The target is a helix-turn-helix domain-containing protein from Actinomycetota.

Target sequence: MTQLRIAEAADLLGVSTDTVRRAIEAGRLTAAKDTRGRTVVEGRDVAALAQDQAHPAEVGTIGSSSARNQMRGVVTRVKSDLVMSQVDVQAGPFRLVSLLSTEAVEEMGLVPGSVVIASVKATHVTVGTPS

Starting minibinder: SEYEVEEQVQPFRADEDTTVYAFADAYYGPDGRFVAANVLFLQLVDGRLRPYNPREPDLRLRPNGDLVLEVDGHELVFPRRPR

Every structure and binding outcome here is a computational prediction, not a measurement.

Does Val39Ile leave the binder's affinity intact? Val39, in the binder's third strand, makes a backbone hydrogen bond with the target's Val97. Yes, predicted affinity is intact. Isoleucine keeps that bond, which needs no side-chain atoms, and binder Leu42 picks up target Val125. A tie is not carried forward, so the starting design remains the incumbent, the best so far.

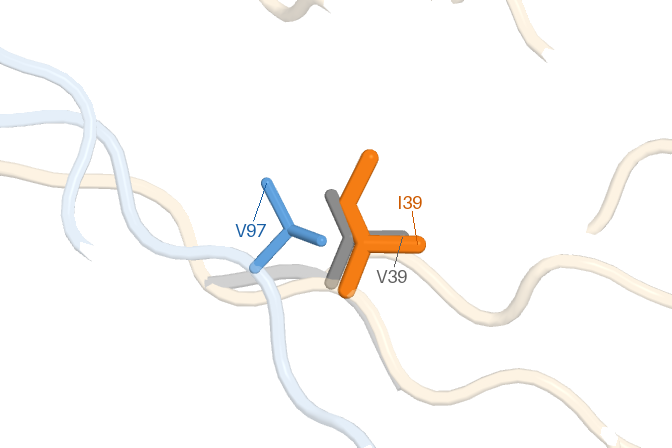
Val39Ile beside target Val97, with the old side chain gray, the new one orange and the target blue. Throughout, dashed lines are the polar contacts of just the one model drawn; a bond that most other predictions lack is treated as absent in the text.

Binder Ala37 pairs its backbone with that of target Leu99. Should we expect Ala37Met to keep, gain or lose binding? It is predicted to keep it. Methionine makes the same bond and nothing more, so its extra length seems to go unused.

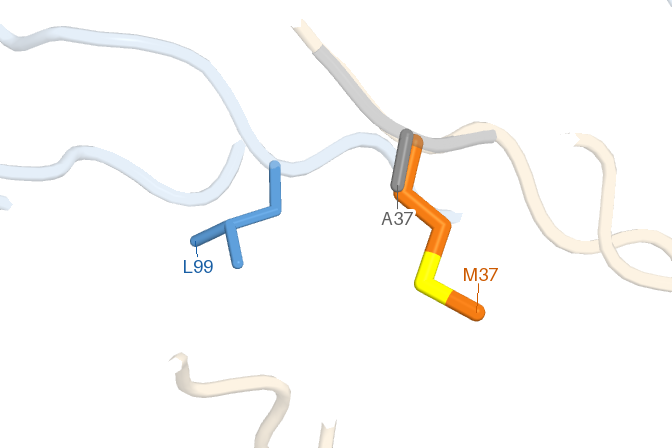
Ala37Met beside target Leu99.

Would Phe23Met/Asn38Glu outcompete the incumbent? Phe23 rests against the target's His124, and Asn38 hydrogen-bonds to its Ser98. Plausibly not; they look evenly matched in the predictions. Met23 has no lasting contact, and Glu38 only grazes target Val97 and Ser98. The lost interactions appear dispensable in this setting.

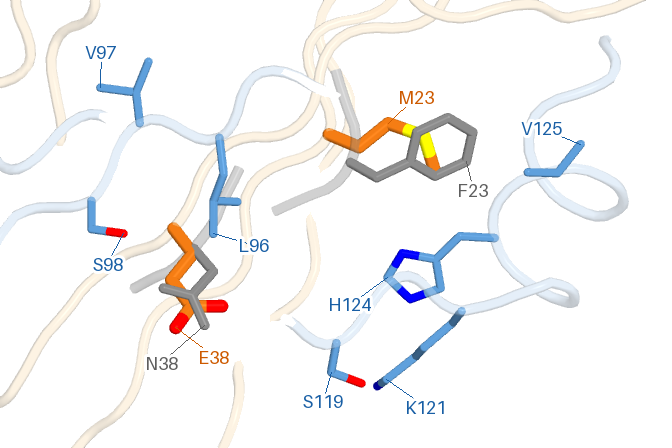
Phe23Met/Asn38Glu with target Val97, Ser98 and His124.

What is the binding outcome of Val39Arg, at the valine whose backbone pairs with target Val97? A large predicted reduction. The binder can no longer be placed on the target with confidence. Valine and isoleucine are both hydrophobic and favor strands, so a long, charged side chain may disturb either the pairing or the binder's own fold.

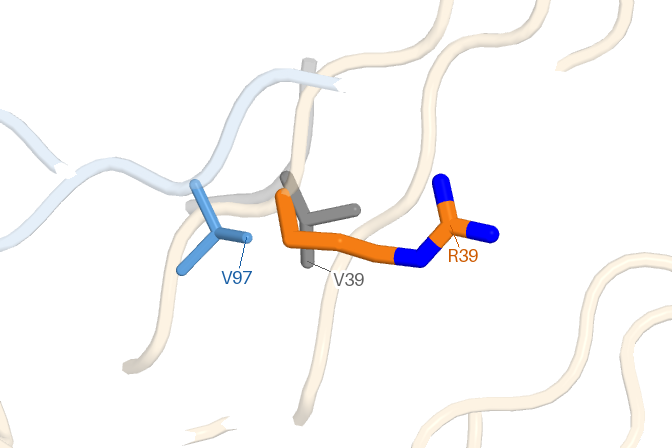
Val39Arg with target Val97.

Leu49, in the binder's fourth strand, shares a backbone hydrogen bond with target Val59. What impact does Leu49Ile have? Computed binding strength is unaffected. Ile49 makes no persistent contact with the target, which suggests that this bond is not essential.

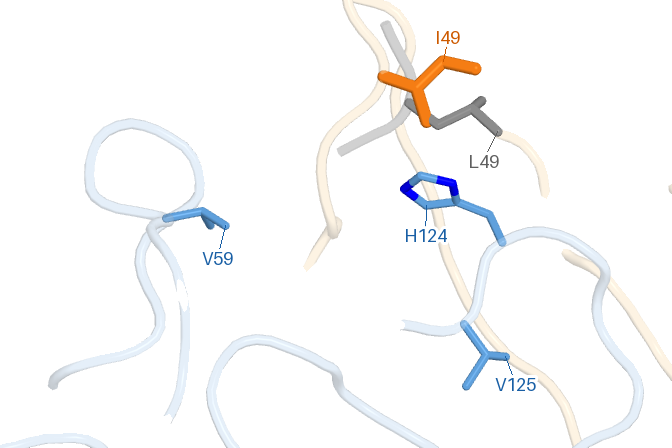
Leu49Ile with target Val59, His124 and Val125.

Does Leu42Phe sacrifice binding strength, given that the leucine sits against target Phe94? No, predicted strength is preserved. The ring keeps that contact and also reaches target Ile62, but the added hydrophobic contact brings no evident benefit.

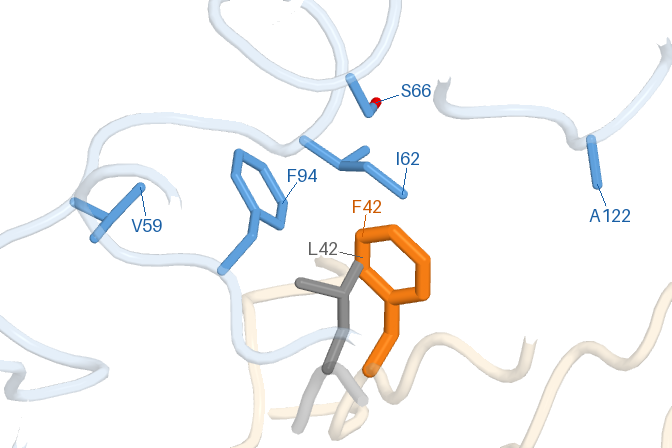
Leu42Phe near target Ile62 and Phe94.

Does Leu49Ile/Arg50Met leave affinity intact? Leu49 bonds to the backbone of target Val59, while Arg50 lies along Pro56 and Ala57 in the same target loop. Yes, modelled affinity holds. Ile49 now leans on Val59 and Met50 on Pro56. Methionine may stand in for arginine's hydrocarbon stem, implying that the charge matters little here.

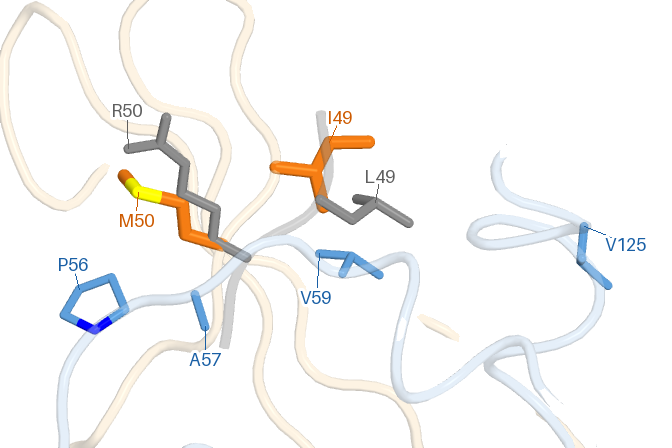
Leu49Ile/Arg50Met with target Pro56, Ala57 and Val59.

Binder Leu40 nestles against target Phe94 and Val120. Is Leu40Val expected to keep, gain or lose binding? It is expected to keep it. The shorter valine retains Phe94 but lets go of Val120, and binder Leu42 loses its own contact with Phe94. This hydrophobic patch apparently tolerates a looser fit.

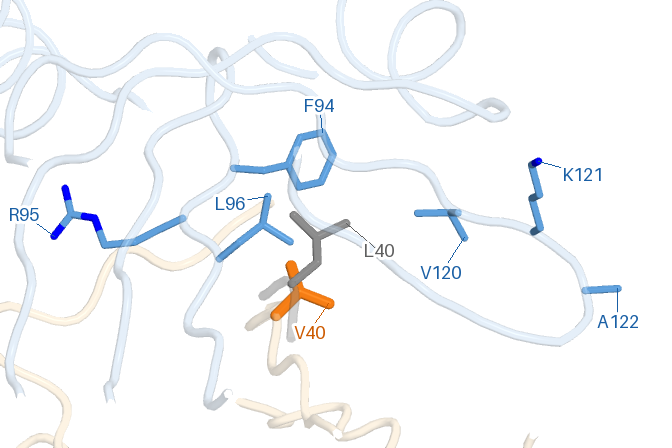
Leu40Val near target Phe94 and Val120.

Leu61, in the binder's fifth strand, just brushes target Leu99. Would the Leu61Phe mutant outcompete the incumbent? Probably not, as they are predicted to bind about equally. Phe61 settles against target Met84 and Leu99, and binder Asn53 gains a hydrogen bond to the backbone of target Arg95. Binder Phe34 loses Leu99, however, so one ring may simply be taking over from another.

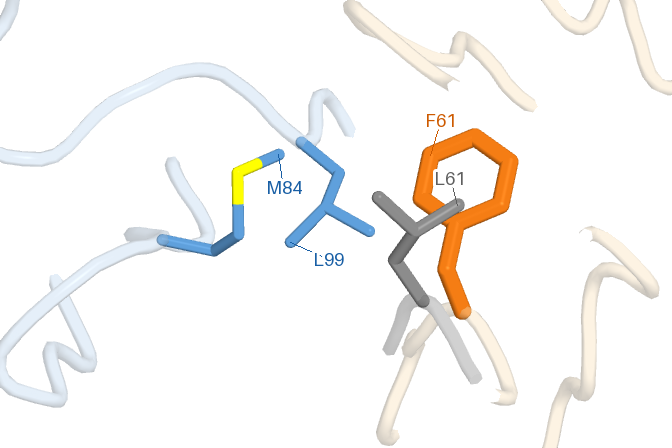
Leu61Phe with target Met84 and Leu99.

What comes of Leu67Val, which shortens a sixth-strand residue in only glancing contact with target Leu99? No meaningful shift in predicted binding. Val67 has no stable contact, while binder Asp25 gains a hydrogen bond to the backbone of target Lys121 and binder Leu59 meets target Ser98. Position 67 looks peripheral.

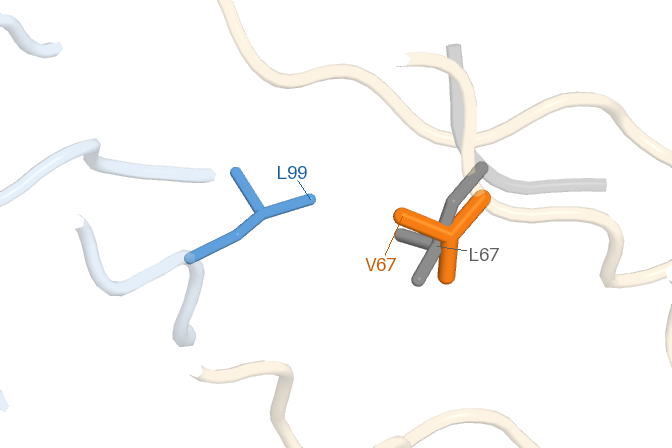
Leu67Val with target Leu99.

How does Leu40Phe/Leu49Ile affect binding strength? Leu40 touches the target's Phe94 and Val120, and Leu49 pairs with the backbone of its Val59. Predicted strength is about the same. Phe40 exchanges its partners for target Thr123, Ile49 rests on Val59, and binder Leu42 leaves Phe94. Position 40 seems to accept hydrophobic residues of several sizes. The starting design is still the incumbent.

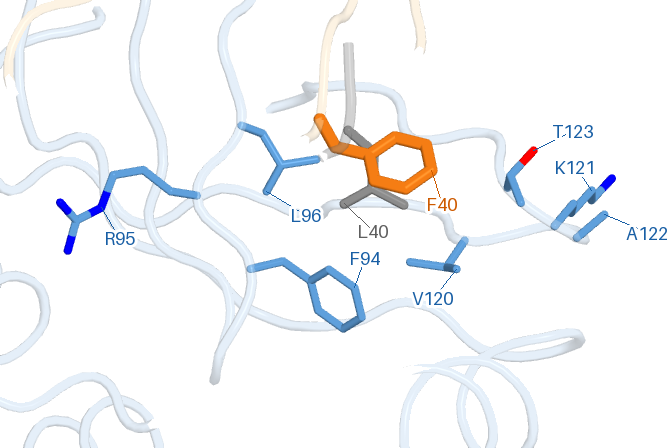
Leu40Phe with target Phe94, Val120 and Thr123.

Does Arg50Trp/Pro57Val sacrifice binding strength? Arg50 lies on target Pro56 and Ala57. Binder Pro57 touches target Val97, and its backbone hydrogen-bonds to target Arg77 and Gln86. No, predicted strength improves, and this mutant becomes the incumbent. Trp50 keeps both loop contacts and adds target Glu58, while Val57 has the same partners as the proline. The broad indole may cover the loop better, or valine may suit the fifth strand better than proline does; this mutant cannot separate the two.

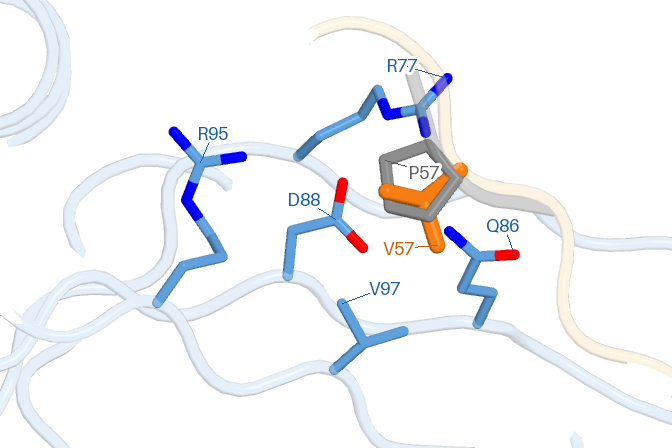
Pro57Val with target Arg77, Gln86 and Val97.

Does Val57Trp leave affinity intact? The newly installed valine sits on target Val97, with backbone bonds to target Arg77 and Gln86. No, predicted affinity drops, and valine stays. Trp57 lies against target Asp88, Arg95 and Val97 and hydrogen-bonds to Asp88, but the backbone bonds are gone. Binder Asn53 also trades its bonds to target Gln90 and Pro93 for contact with Arg95. The bulky ring probably pushes this stretch out of alignment.

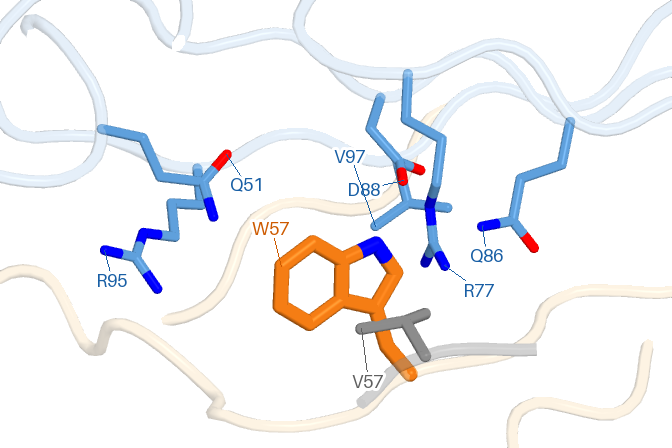
Val57Trp among target Arg77, Gln86, Asp88, Arg95 and Val97.

Is Pro51Met/Tyr52Gln likely to keep, gain or lose binding? Binder Pro51 fits among target Pro56, Ala57, Pro93 and Phe94, whereas Tyr52 only skims target Arg95. It is predicted to lose a great deal. Met51 touches target Val59 and Phe94 and pairs with the backbone of Ala57, while Gln52 makes only faint contacts.

Nearby, binder Trp50 loses target Pro56, and binder Pro54 no longer rests on target Arg95. New contacts, including a salt bridge from binder Arg55 to target Asp52, do not compensate. Proline's compact, rigid ring may organize this region, though losing the tyrosine could also matter.

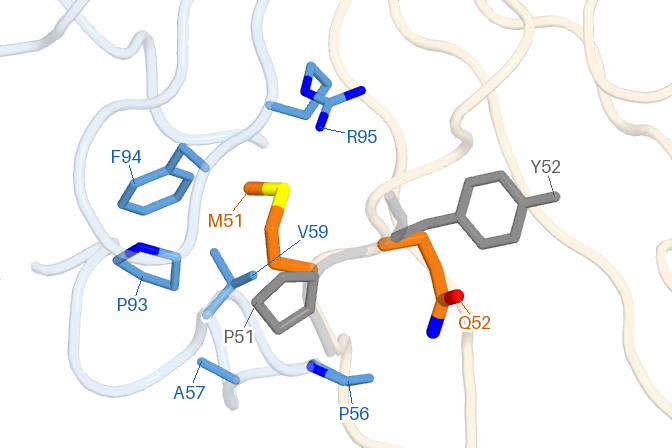
Pro51Met/Tyr52Gln with target Pro56, Ala57, Val59, Pro93, Phe94 and Arg95.

Leu44, in the binder's third strand, has no regular contact with the target. Would Leu44Arg outcompete the incumbent? Yes, the prediction is that it would, and the substitution is carried forward. Arg44 has no regular contact either, and binder Leu49 stops resting against target Val59, so the contacts do not explain the gain.

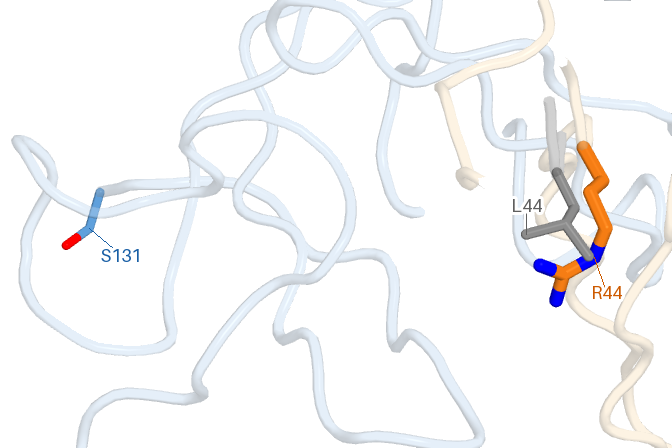
Leu44Arg with target Ser131.

What is the binding outcome of Tyr27His/Ala36Glu? Tyr27 lightly touches the target's His124 and Val125, and Ala36 is similarly marginal against its Leu99 and Leu100. No meaningful shift is predicted, so the incumbent stands. His27 has no lasting contact, Glu36 lies against Leu100, and binder Leu49 regains target Val59. These look like minor exchanges at the rim of the interface.

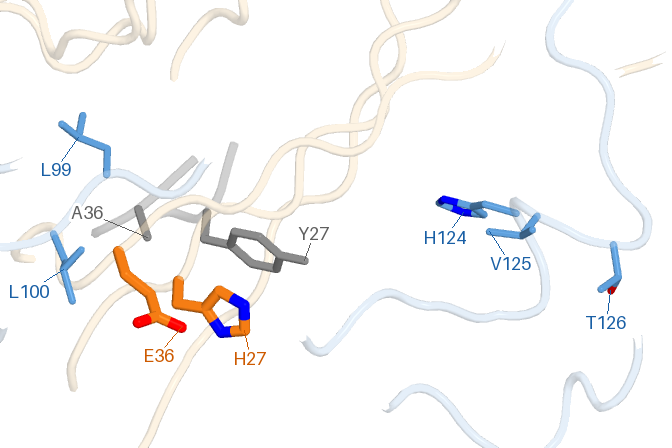
Tyr27His/Ala36Glu with target Leu99, Leu100, His124 and Val125.

What does Pro51Leu/Leu59Trp do to binding strength? In the incumbent, Pro51 sits against target Pro93 and Phe94. Binder Leu59 covers target Val97 and Leu99, and its backbone bonds to target Gln86. Predicted strength falls sharply. No reliable arrangement of the complex emerges, so there are no new contacts to inspect. Both substitutions add bulk at seemingly snug sites, and either could be responsible.

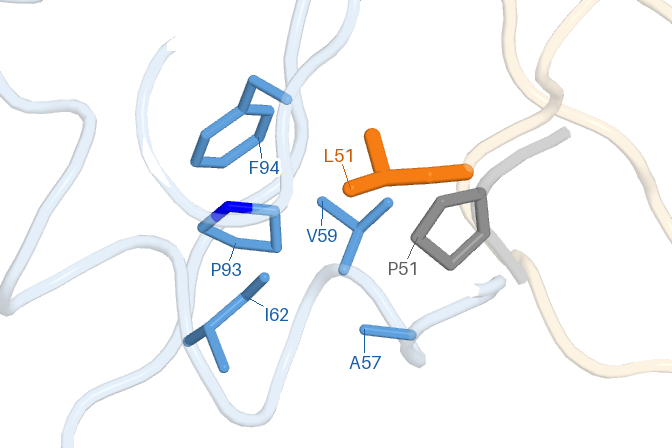
Pro51Leu with target Pro93 and Phe94.

Does Phe41Val/Leu59Gln sacrifice binding strength? Both original side chains press against target Val97, and Leu59 also touches target Leu99. Yes, much of the predicted strength is lost. Val41 merely grazes target Arg95. Gln59 keeps Leu99 and the backbone bond to target Gln86, and adds a hydrogen bond to the backbone of Val97. Neither residue now gives Val97 hydrophobic cover, a likely cost that cannot be assigned to one substitution alone.

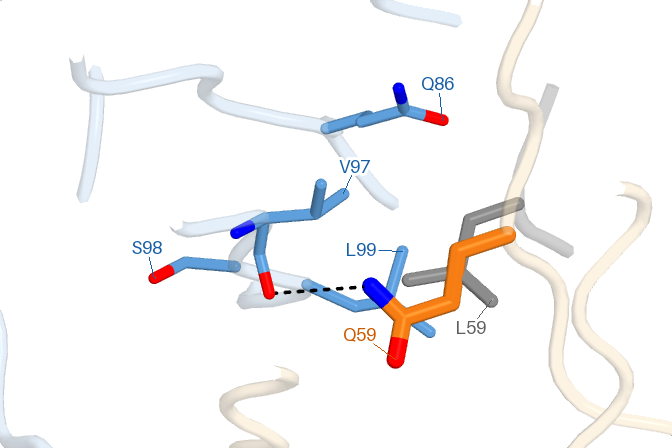
Leu59Gln with target Gln86, Val97 and Leu99.

Does Gly29Arg/Trp50Arg leave affinity intact? Gly29 lies in a binder loop without any sustained target contact, and in the current incumbent Trp50 only brushes target Val59. Predicted affinity actually increases, and this mutant becomes the incumbent. Arg50, the original residue, again lies along target Pro56 and Ala57, while Arg29 finds no consistent partner. The restored loop contact may help, or Arg29 may act indirectly through charge or loop shape. Either way, tryptophan is not required at position 50.

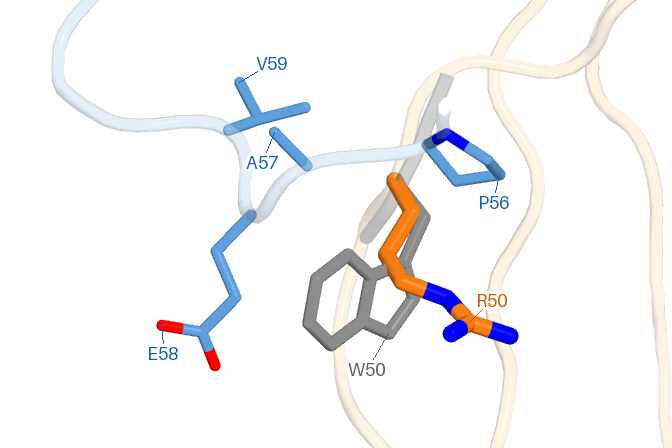
Trp50Arg with target Pro56, Ala57, Glu58 and Val59, the old binder overlaid on the new pose.

That mutant is the best design overall and is predicted to bind far better than the start, with a confidently modelled interface. Because position 50 has reverted, its net substitutions are Gly29Arg/Leu44Arg/Pro57Val.

Final sequence: SEYEVEEQVQPFRADEDTTVYAFADAYYRPDGRFVAANVLFLQRVDGRLRPYNPREVDLRLRPNGDLVLEVDGHELVFPRRPR

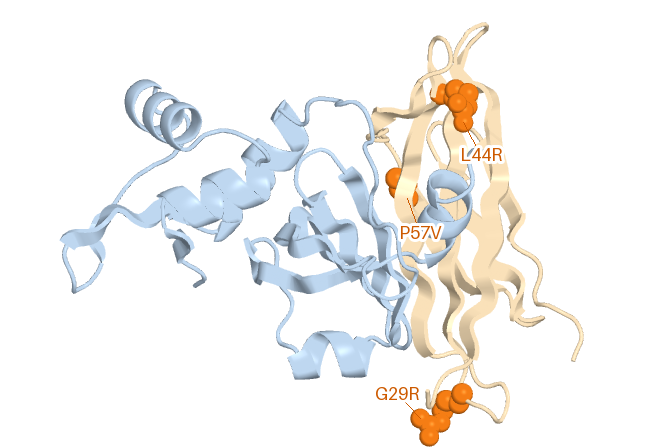
The whole final complex, with the target pale blue, the binder pale orange and the side chains that differ from the start as orange spheres.

The predictions favor a binder that pairs a strand with the target's own, through backbone bonds from positions 37 and 39 to target Leu99 and Val97. Valine or isoleucine suits position 39, and alanine or methionine suits 37. Around this pairing they favor hydrophobic cover: binder Phe41, Val57 and Leu59 over target Val97, binder Phe34 and Leu59 over target Leu99, and binder Leu40, Leu42 and Pro51 against target Phe94. Positions 40 and 42 allow some variation in size, while position 57 does best with a compact residue that preserves its backbone bonds to target Arg77 and Gln86.

Polar contacts border this core in the best design, including salt bridges from binder Arg48 to target Glu58 and from binder Asp58 to target Lys79, though no mutant tests those bridges. Arginine is favored at 44, and at 29 and 50 as a pair, although only Arg50 consistently touches the target.

The predictions argue against arginine at 39 and tryptophan at 57. They also disfavor the double substitutions that remove Pro51, Tyr52, Phe41 or Leu59, even though the individual contributions remain unresolved. Extra contacts alone are seldom rewarded, so the safer course is to preserve the backbone pairing and the hydrophobic side chains around it.